User: The target is a KTSC domain-containing protein from Chlamydiales bacterium 38-26: MENRKSITCGIGFADSEALSFKSDKDTVTVYLQAWNGVILKIEFIDYLCFFNLNTQYISDLCENSTGDLLQKVLDRHYQEIPFDHGYKLYQFIDISDDPVTEIVCKNLLITDVKDYP

The starting design is a 63-residue minibinder: MSEFVKEQVADFLGGYEYVIVFIEEVEFTFKARDEDGRLIRLSFYATREDDGYDVEYDYEYLD

In silico complex, binder last:
Amino acid sequence: MENRKSITCGIGFADSEALSFKSDKDTVTVYLQAWNGVILKIEFIDYLCFFNLNTQYISDLCENSTGDLLQKVLDRHYQEIPFDHGYKLYQFIDISDDPVTEIVCKNLLITDVKDYP
Amino acid sequence: MSEFVKEQVADFLGGYEYVIVFIEEVEFTFKARDEDGRLIRLSFYATREDDGYDVEYDYEYLD
Repeated sequence: MENRKSITCGIGFADSEALSFKSDKDTVTVYLQAWNGVILKIEFIDYLCFFNLNTQYISDLCENSTGDLLQKVLDRHYQEIPFDHGYKLYQFIDISDDPVTEIVCKNLLITDVKDYP
Repeated sequence: MSEFVKEQVADFLGGYEYVIVFIEEVEFTFKARDEDGRLIRLSFYATREDDGYDVEYDYEYLD
């Protein structure tokens, strides 16, 4: 049973185009162009996992409190998983309803940007 | 150390082997603890080339 929850920020992610998926040791940064041309910067700070097929067309961004990848990552990160660890599985979903980019992180931050760098 | 990285990546990829066959590029990074409890970031990068896949593994201790 999936606990999938679509994330909203006033703009839907349907018909979005991913401009980049980038990571460094602390942060995953995604730039998306929404259907209306607005460029969104999505940041996952202090992530535990970043799985990326680098797909161009995105239909949704979801948050899950459970999942096989989330459990596998927690099992390898912790010797004893804290009861209230706070991590979630974030999924960028393609047109076929498949998760094509997955990030394990506690939160995300979405901001409107004027330029794609 | 590279054998440890390869083993951890292979364990995760066992759940993704169907997807990997059909893609041009995969990036996979995750944070785990090694056998001594030290925090390590493990990375896997694969790209399709004309005659197969070019695969790189990397690791970095974080603490």

How does it sit on the target?

Expert: The binder's first strand pairs with a target strand, with E27, T29 and K31 making backbone hydrogen bonds to target N52, F50 and L48. Its first helix lays F12 against target L69, K72, V73 and R76, while binder D11 forms a salt bridge with that arginine. All structures and outcomes here are computed by a structural model, so they are plausible but untested by measurement.

User: Taking that as the parent sequence, what does V19F+E27I do?

Expert: It ranks lower. In the parent, V19 only grazes target L53, while E27 hydrogen-bonds to target S23 and lies against F50. Isoleucine cannot make that side-chain bond, but the variant has no reliable placement, and neither mutation can be singled out.

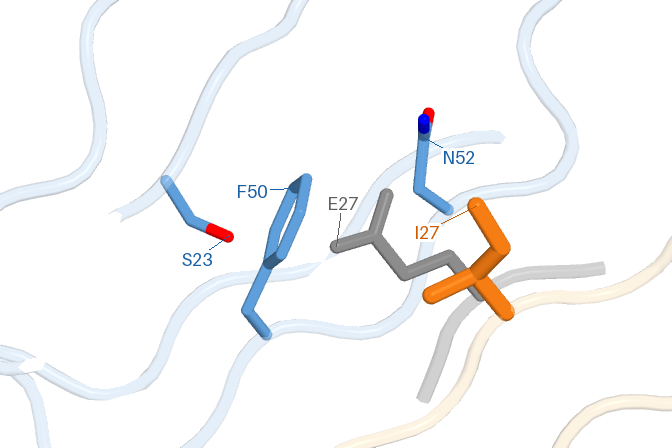
E27I near target S23, F50 and N52, with the old side chain gray, the new one orange and target residues blue. These views use one predicted model apiece and draw its polar contacts as dashes; the text follows the consensus of the predictions, so the two can differ.

User: What about A32V?

Expert: It scores above the parent sequence and replaces it. Both residues rest against target R76, but valine is larger and favors strands, which may explain the gain. Elsewhere, binder F28 reaches target L69 and binder K31 gains a backbone bond to target H77, while binder E25 lets go of target N54.

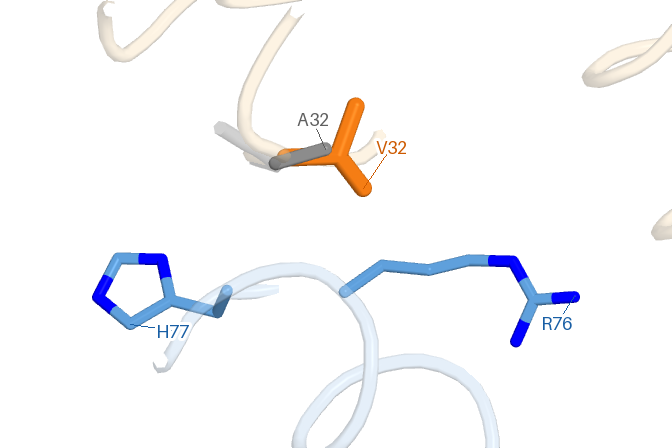
A32V beside target R76 and H77.

User: And V19L+E25S?

Expert: The pair comes out ahead and is carried forward. In the second helix, L19 meets target L53 and D98, where valine hardly reached L53. On the first strand, S25 restores a hydrogen bond to target N54. Either change could be responsible.

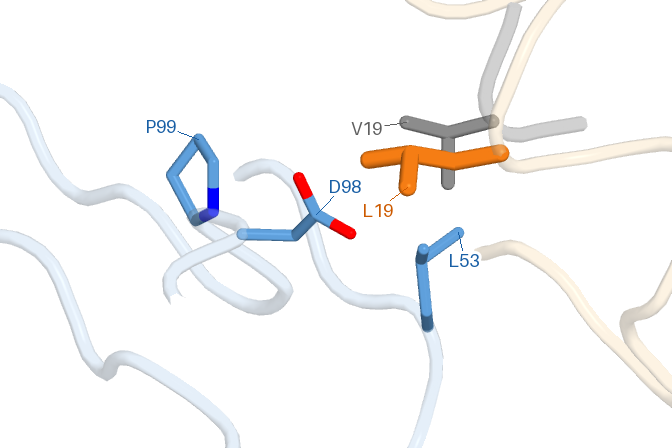
V19L with target L53, D98 and P99.

User: How does K31A fare?

Expert: It ranks far lower. The lysine hydrogen-bonds to the backbone of target K25 and Y47 and lies along Y47 and L48. Alanine has neither the reach nor the amino group, a likely cause, though the variant cannot be placed with confidence.

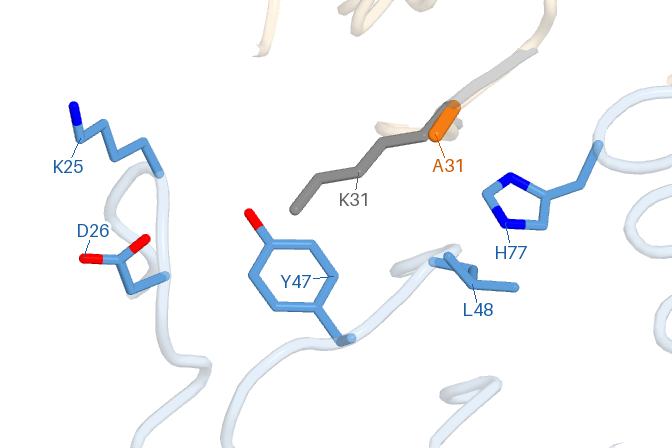
K31A with target K25, D26, Y47, L48 and H77.

User: What happens with F12L+E27D?

Expert: It is predicted to diminish binding. Leucine only brushes target L69 and K72, where the ring fitted broadly against the helix. Binder D27 keeps the backbone pairing with target N52, but leaves F50 and bonds to N54. Both shorter side chains give up packing, so the cost may be shared.

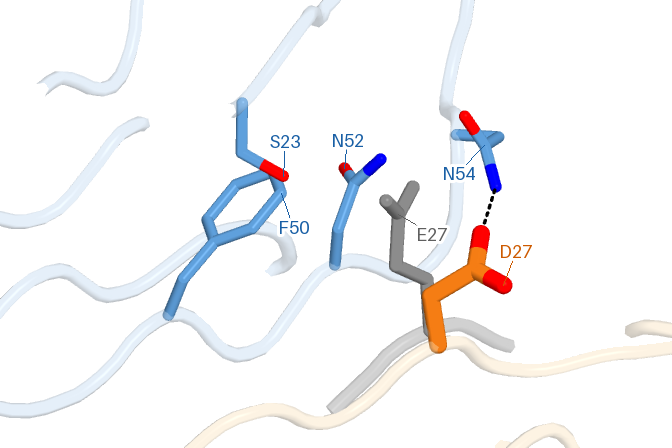
E27D among target S23, F50, N52 and N54.

User: And Q8H+L39P?

Expert: This trial comes out behind. Binder position 8 is in marginal contact with target R76 either way, while P39 loses leucine's contact with target H77. Proline may also disturb the binder's second strand.

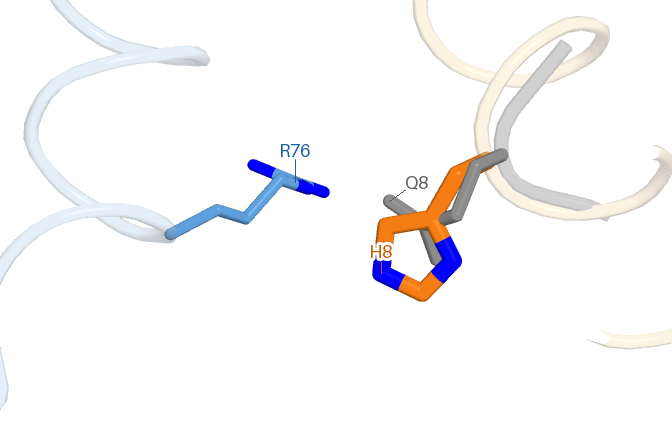
Q8H beside target R76.

User: What does Y16K+F30V do?

Expert: It is expected to help, and becomes the parent sequence. Loop residue K16 still leans on target F51 and turns tyrosine's hydrogen bond with target E102 into a salt bridge. On the strand, V30 settles against target C49 and V73, which phenylalanine only skimmed, and binder L13 now meets F51. Charge pairing and a closer fit may both contribute.

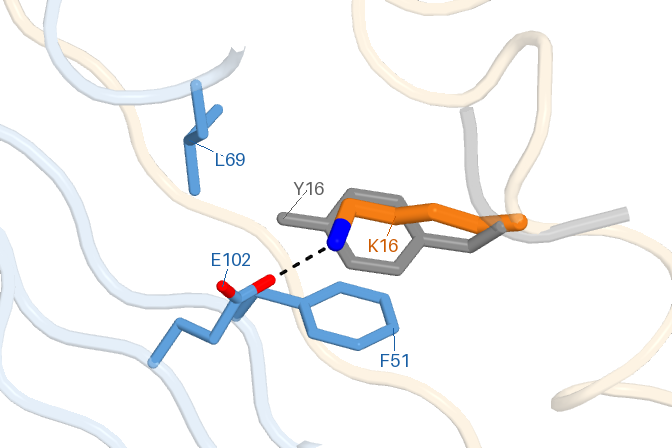
Y16K with target F51, L69 and E102.

User: How about K31R?

Expert: It scores below the parent. Arginine keeps the bonds to target K25, Y47 and L48, but the backbone bond to target H77 disappears. Positive charge alone seems insufficient here, and lysine's slimmer tip may fit better.

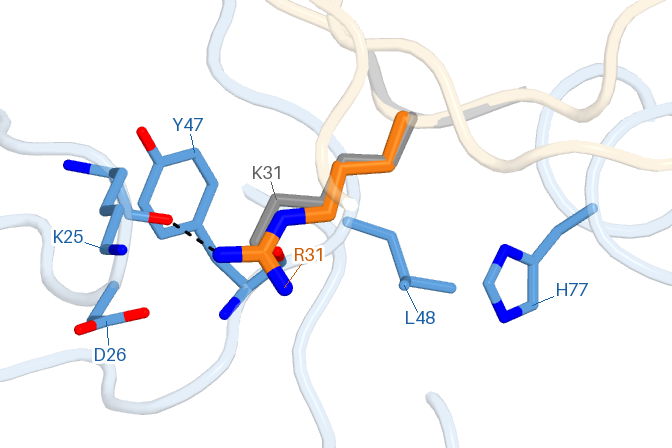
K31R with target K25, D26, Y47, L48 and H77.

User: And R41K?

Expert: It ranks about level, so the parent stays. This second-strand position loosens its contact with target K25, suggesting that the contact contributes little.

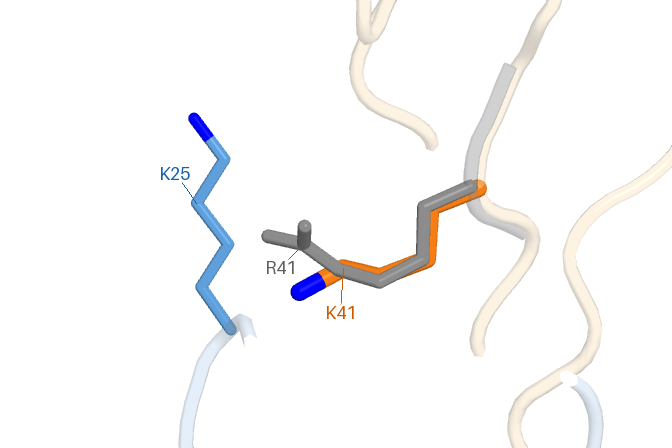
R41K beside target K25.

User: What comes of R33E?

Expert: It is predicted to diminish binding sharply. R33, on the first strand, bonds to the backbone of target R76 and H77 and rests against H77 and Q79. A glutamate side chain cannot donate hydrogen bonds to backbone carbonyls, which may matter, but the model finds no dependable arrangement for this variant.

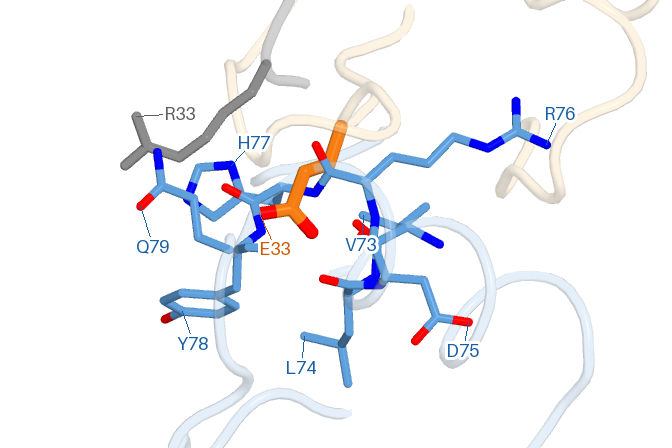
R33E laid onto the earlier design's pose, with target V73 through Q79.

User: And the combination V32R+R33E?

Expert: It ranks lower than the parent. R32 still touches target R76 but brings like charges together, while E33 retains only a faint contact with target R76 and H77. The contacts do not explain why the drop is milder than with R33E alone.

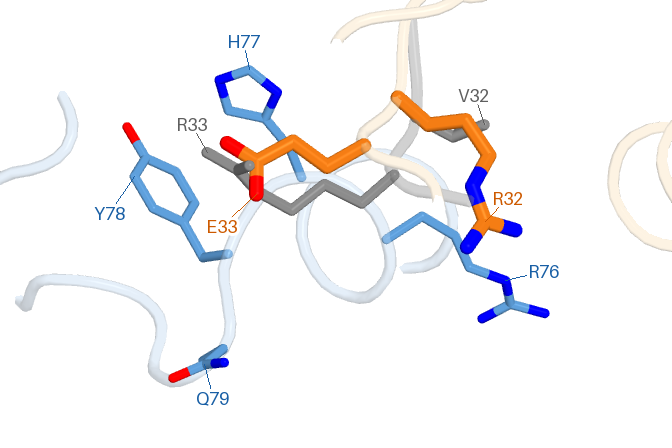
V32R+R33E with target R76, H77, Y78 and Q79.

User: What about D11P+F12A?

Expert: It comes out far behind. P11 touches target K72 but forfeits the salt bridge to R76, and A12 keeps just a trace of contact with target L69. The binder's first helix thus loses both charge pairing and hydrophobic bulk, and proline may distort it too.

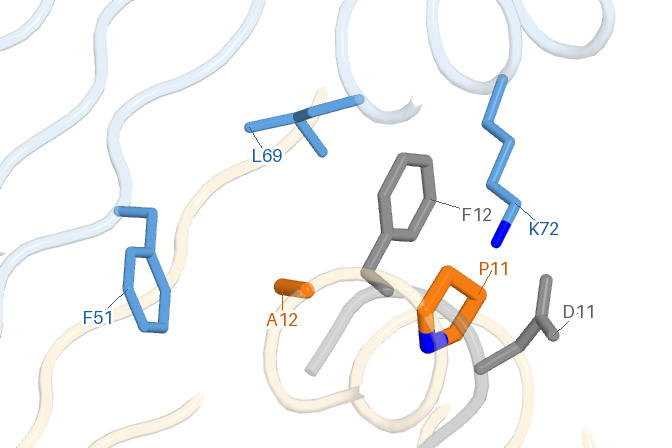
D11P+F12A near target F51, L69 and K72, with the old binder laid onto the new pose.

User: How does V26L do?

Expert: It is predicted to boost binding and joins the parent sequence. Valine on the first strand touches only target L53, whereas leucine spans F51 and L53. The extra reach probably covers more of this hydrophobic surface. Binder L39 also regains contact with target H77.

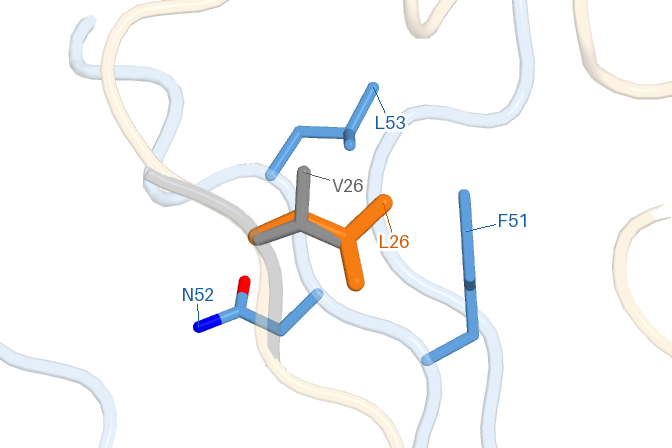
V26L with target F51, N52 and L53.

User: And F22L+F28M?

Expert: That pair is expected to hurt. On the strand, M28 keeps target F51 but trades C49 for L69, and binder L13 slips off F51. Position 22, in the second helix, has no consistent target contact with either residue, so any effect there may come through the binder's fold.

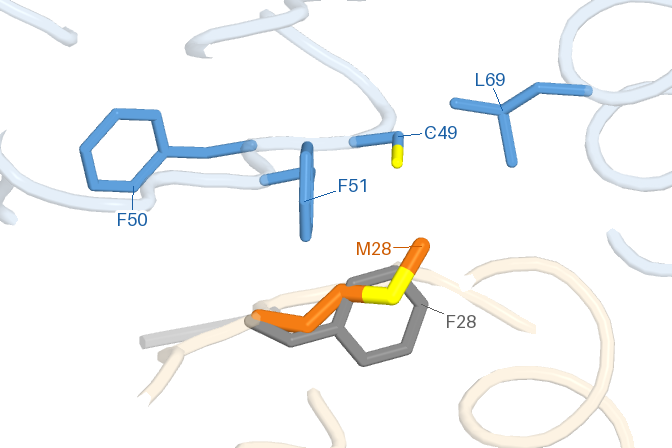
F28M with target C49, F50, F51 and L69.

User: What does L39Y do?

Expert: It scores below the parent. Tyrosine stays against target H77 and adds a hydrogen bond to its backbone, but binder R33 loses its own bond there, and binder F12 parts from target L69. The new bond may simply displace a more useful one.

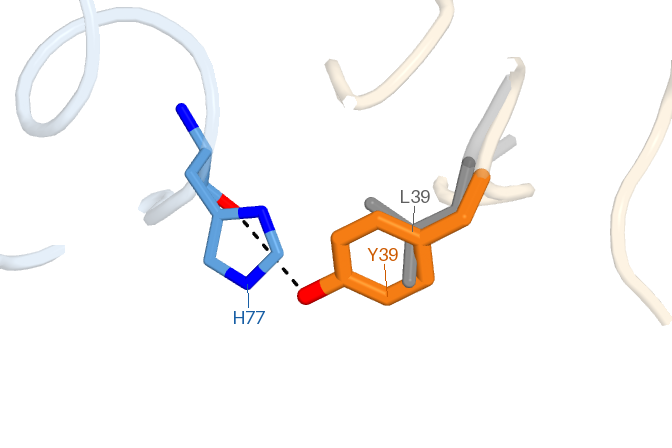
L39Y beside target H77.

User: How about I23L+L26E?

Expert: It ranks much lower. Binder loop position 23 touches target L53 as before, while E26 keeps L53 but loses F51. Binder L13 and L19 also lose target F51 and D98, respectively. A carboxylate on a hydrophobic patch is the likelier cause, although this trial does not isolate it.

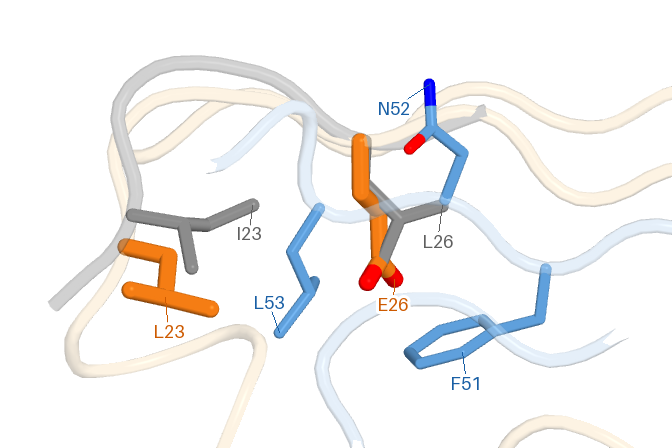
I23L+L26E with target F51, N52 and L53.

User: And Y18A?

Expert: It comes out behind. The tyrosine only skirts target D98 and P99, and alanine makes no lasting contact. So little contact hardly explains the result; the ring may help support the binder's second helix.

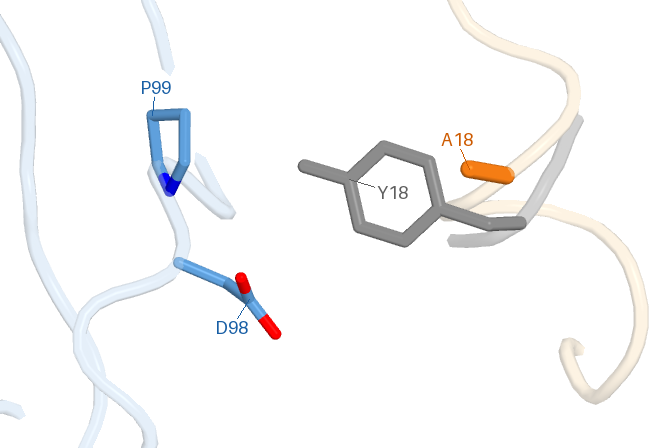
Y18A near target D98 and P99.

User: What happens with Q8E+K31P?

Expert: It is expected to hurt badly. E8 turns a hydrogen bond with target R76 into a salt bridge, but P31 loses the bonds to target K25, Y47, L48 and H77, resting on V73 and R76 instead. Proline lacks the backbone NH used in strand pairing, and the neighboring binder residues F28, T29 and V30 all shed contacts, consistent with a disrupted strand.

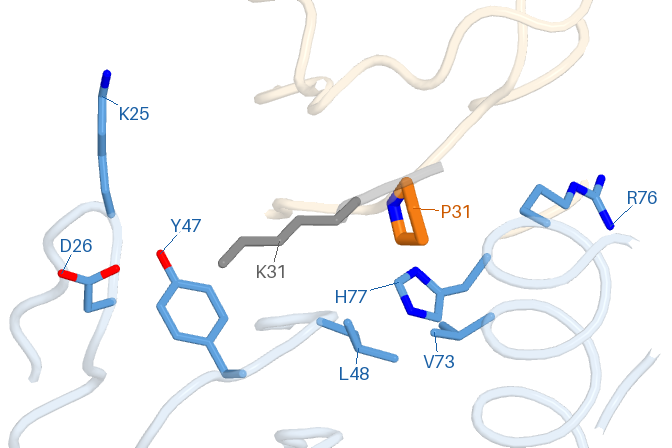
K31P with target K25, Y47, L48, V73, R76 and H77.

User: And L26G?

Expert: It scores far below the parent. Glycine gives up leucine's hold on target F51 and L53, barely reaching N52 and L53, and binder F12, L13 and L19 lose contacts too. Added flexibility may contribute, but the variants at this position all point to a preference for hydrophobic bulk.

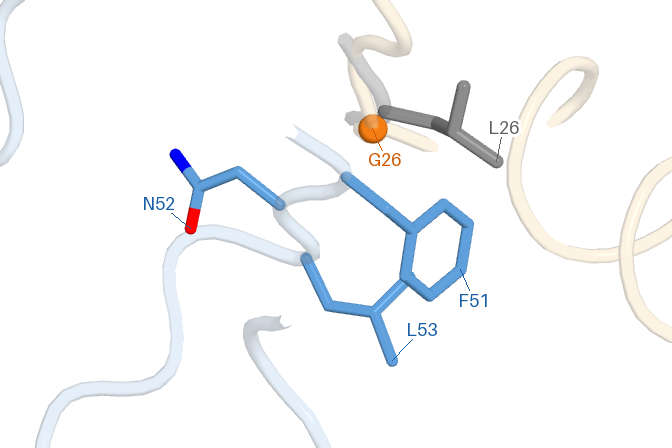
L26G with target F51, N52 and L53.

User: Which design is best overall?

Expert: The one carrying Y16K+V19L+E25S+V26L+F30V+A32V, which ranks far above the start and has a confidently predicted interface.

Its sequence is: MSEFVKEQVADFLGGKEYLIVFIESLEFTVKVRDEDGRLIRLSFYATREDDGYDVEYDYEYLD

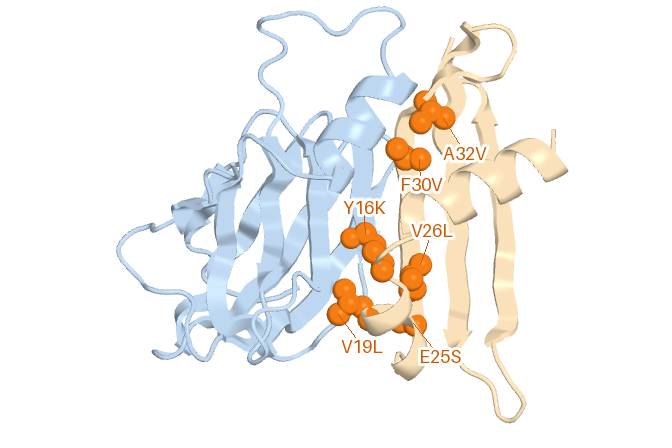
The final complex, with the target pale blue, the binder pale orange and side chains changed from the start as orange spheres.

User: What does this target want from a binder?

Expert: The predictions favor a strand paired with target L48, F50 and N52, flanked by fitted hydrophobic side chains. Single mutations support leucine at binder position 26, over target F51 and L53, and valine at 32, against target R76. They also favor lysine at binder 31 and arginine at 33, both long donors that reach the target backbone, along with keeping binder Y18 and L39.

Paired mutations give less certain support to aromatic rings at binder 12 and 28, leucine at 19, serine at 25 and valine at 30, and to salt bridges from binder D11 and K16 to target R76 and E102.

The predictions disfavor shortening or enlarging binder K31, reversing the charge at 33 and removing the side chain at 26. A charge at 26 and prolines in the contacting helix or strands also look worth avoiding, though these appear only alongside other mutations.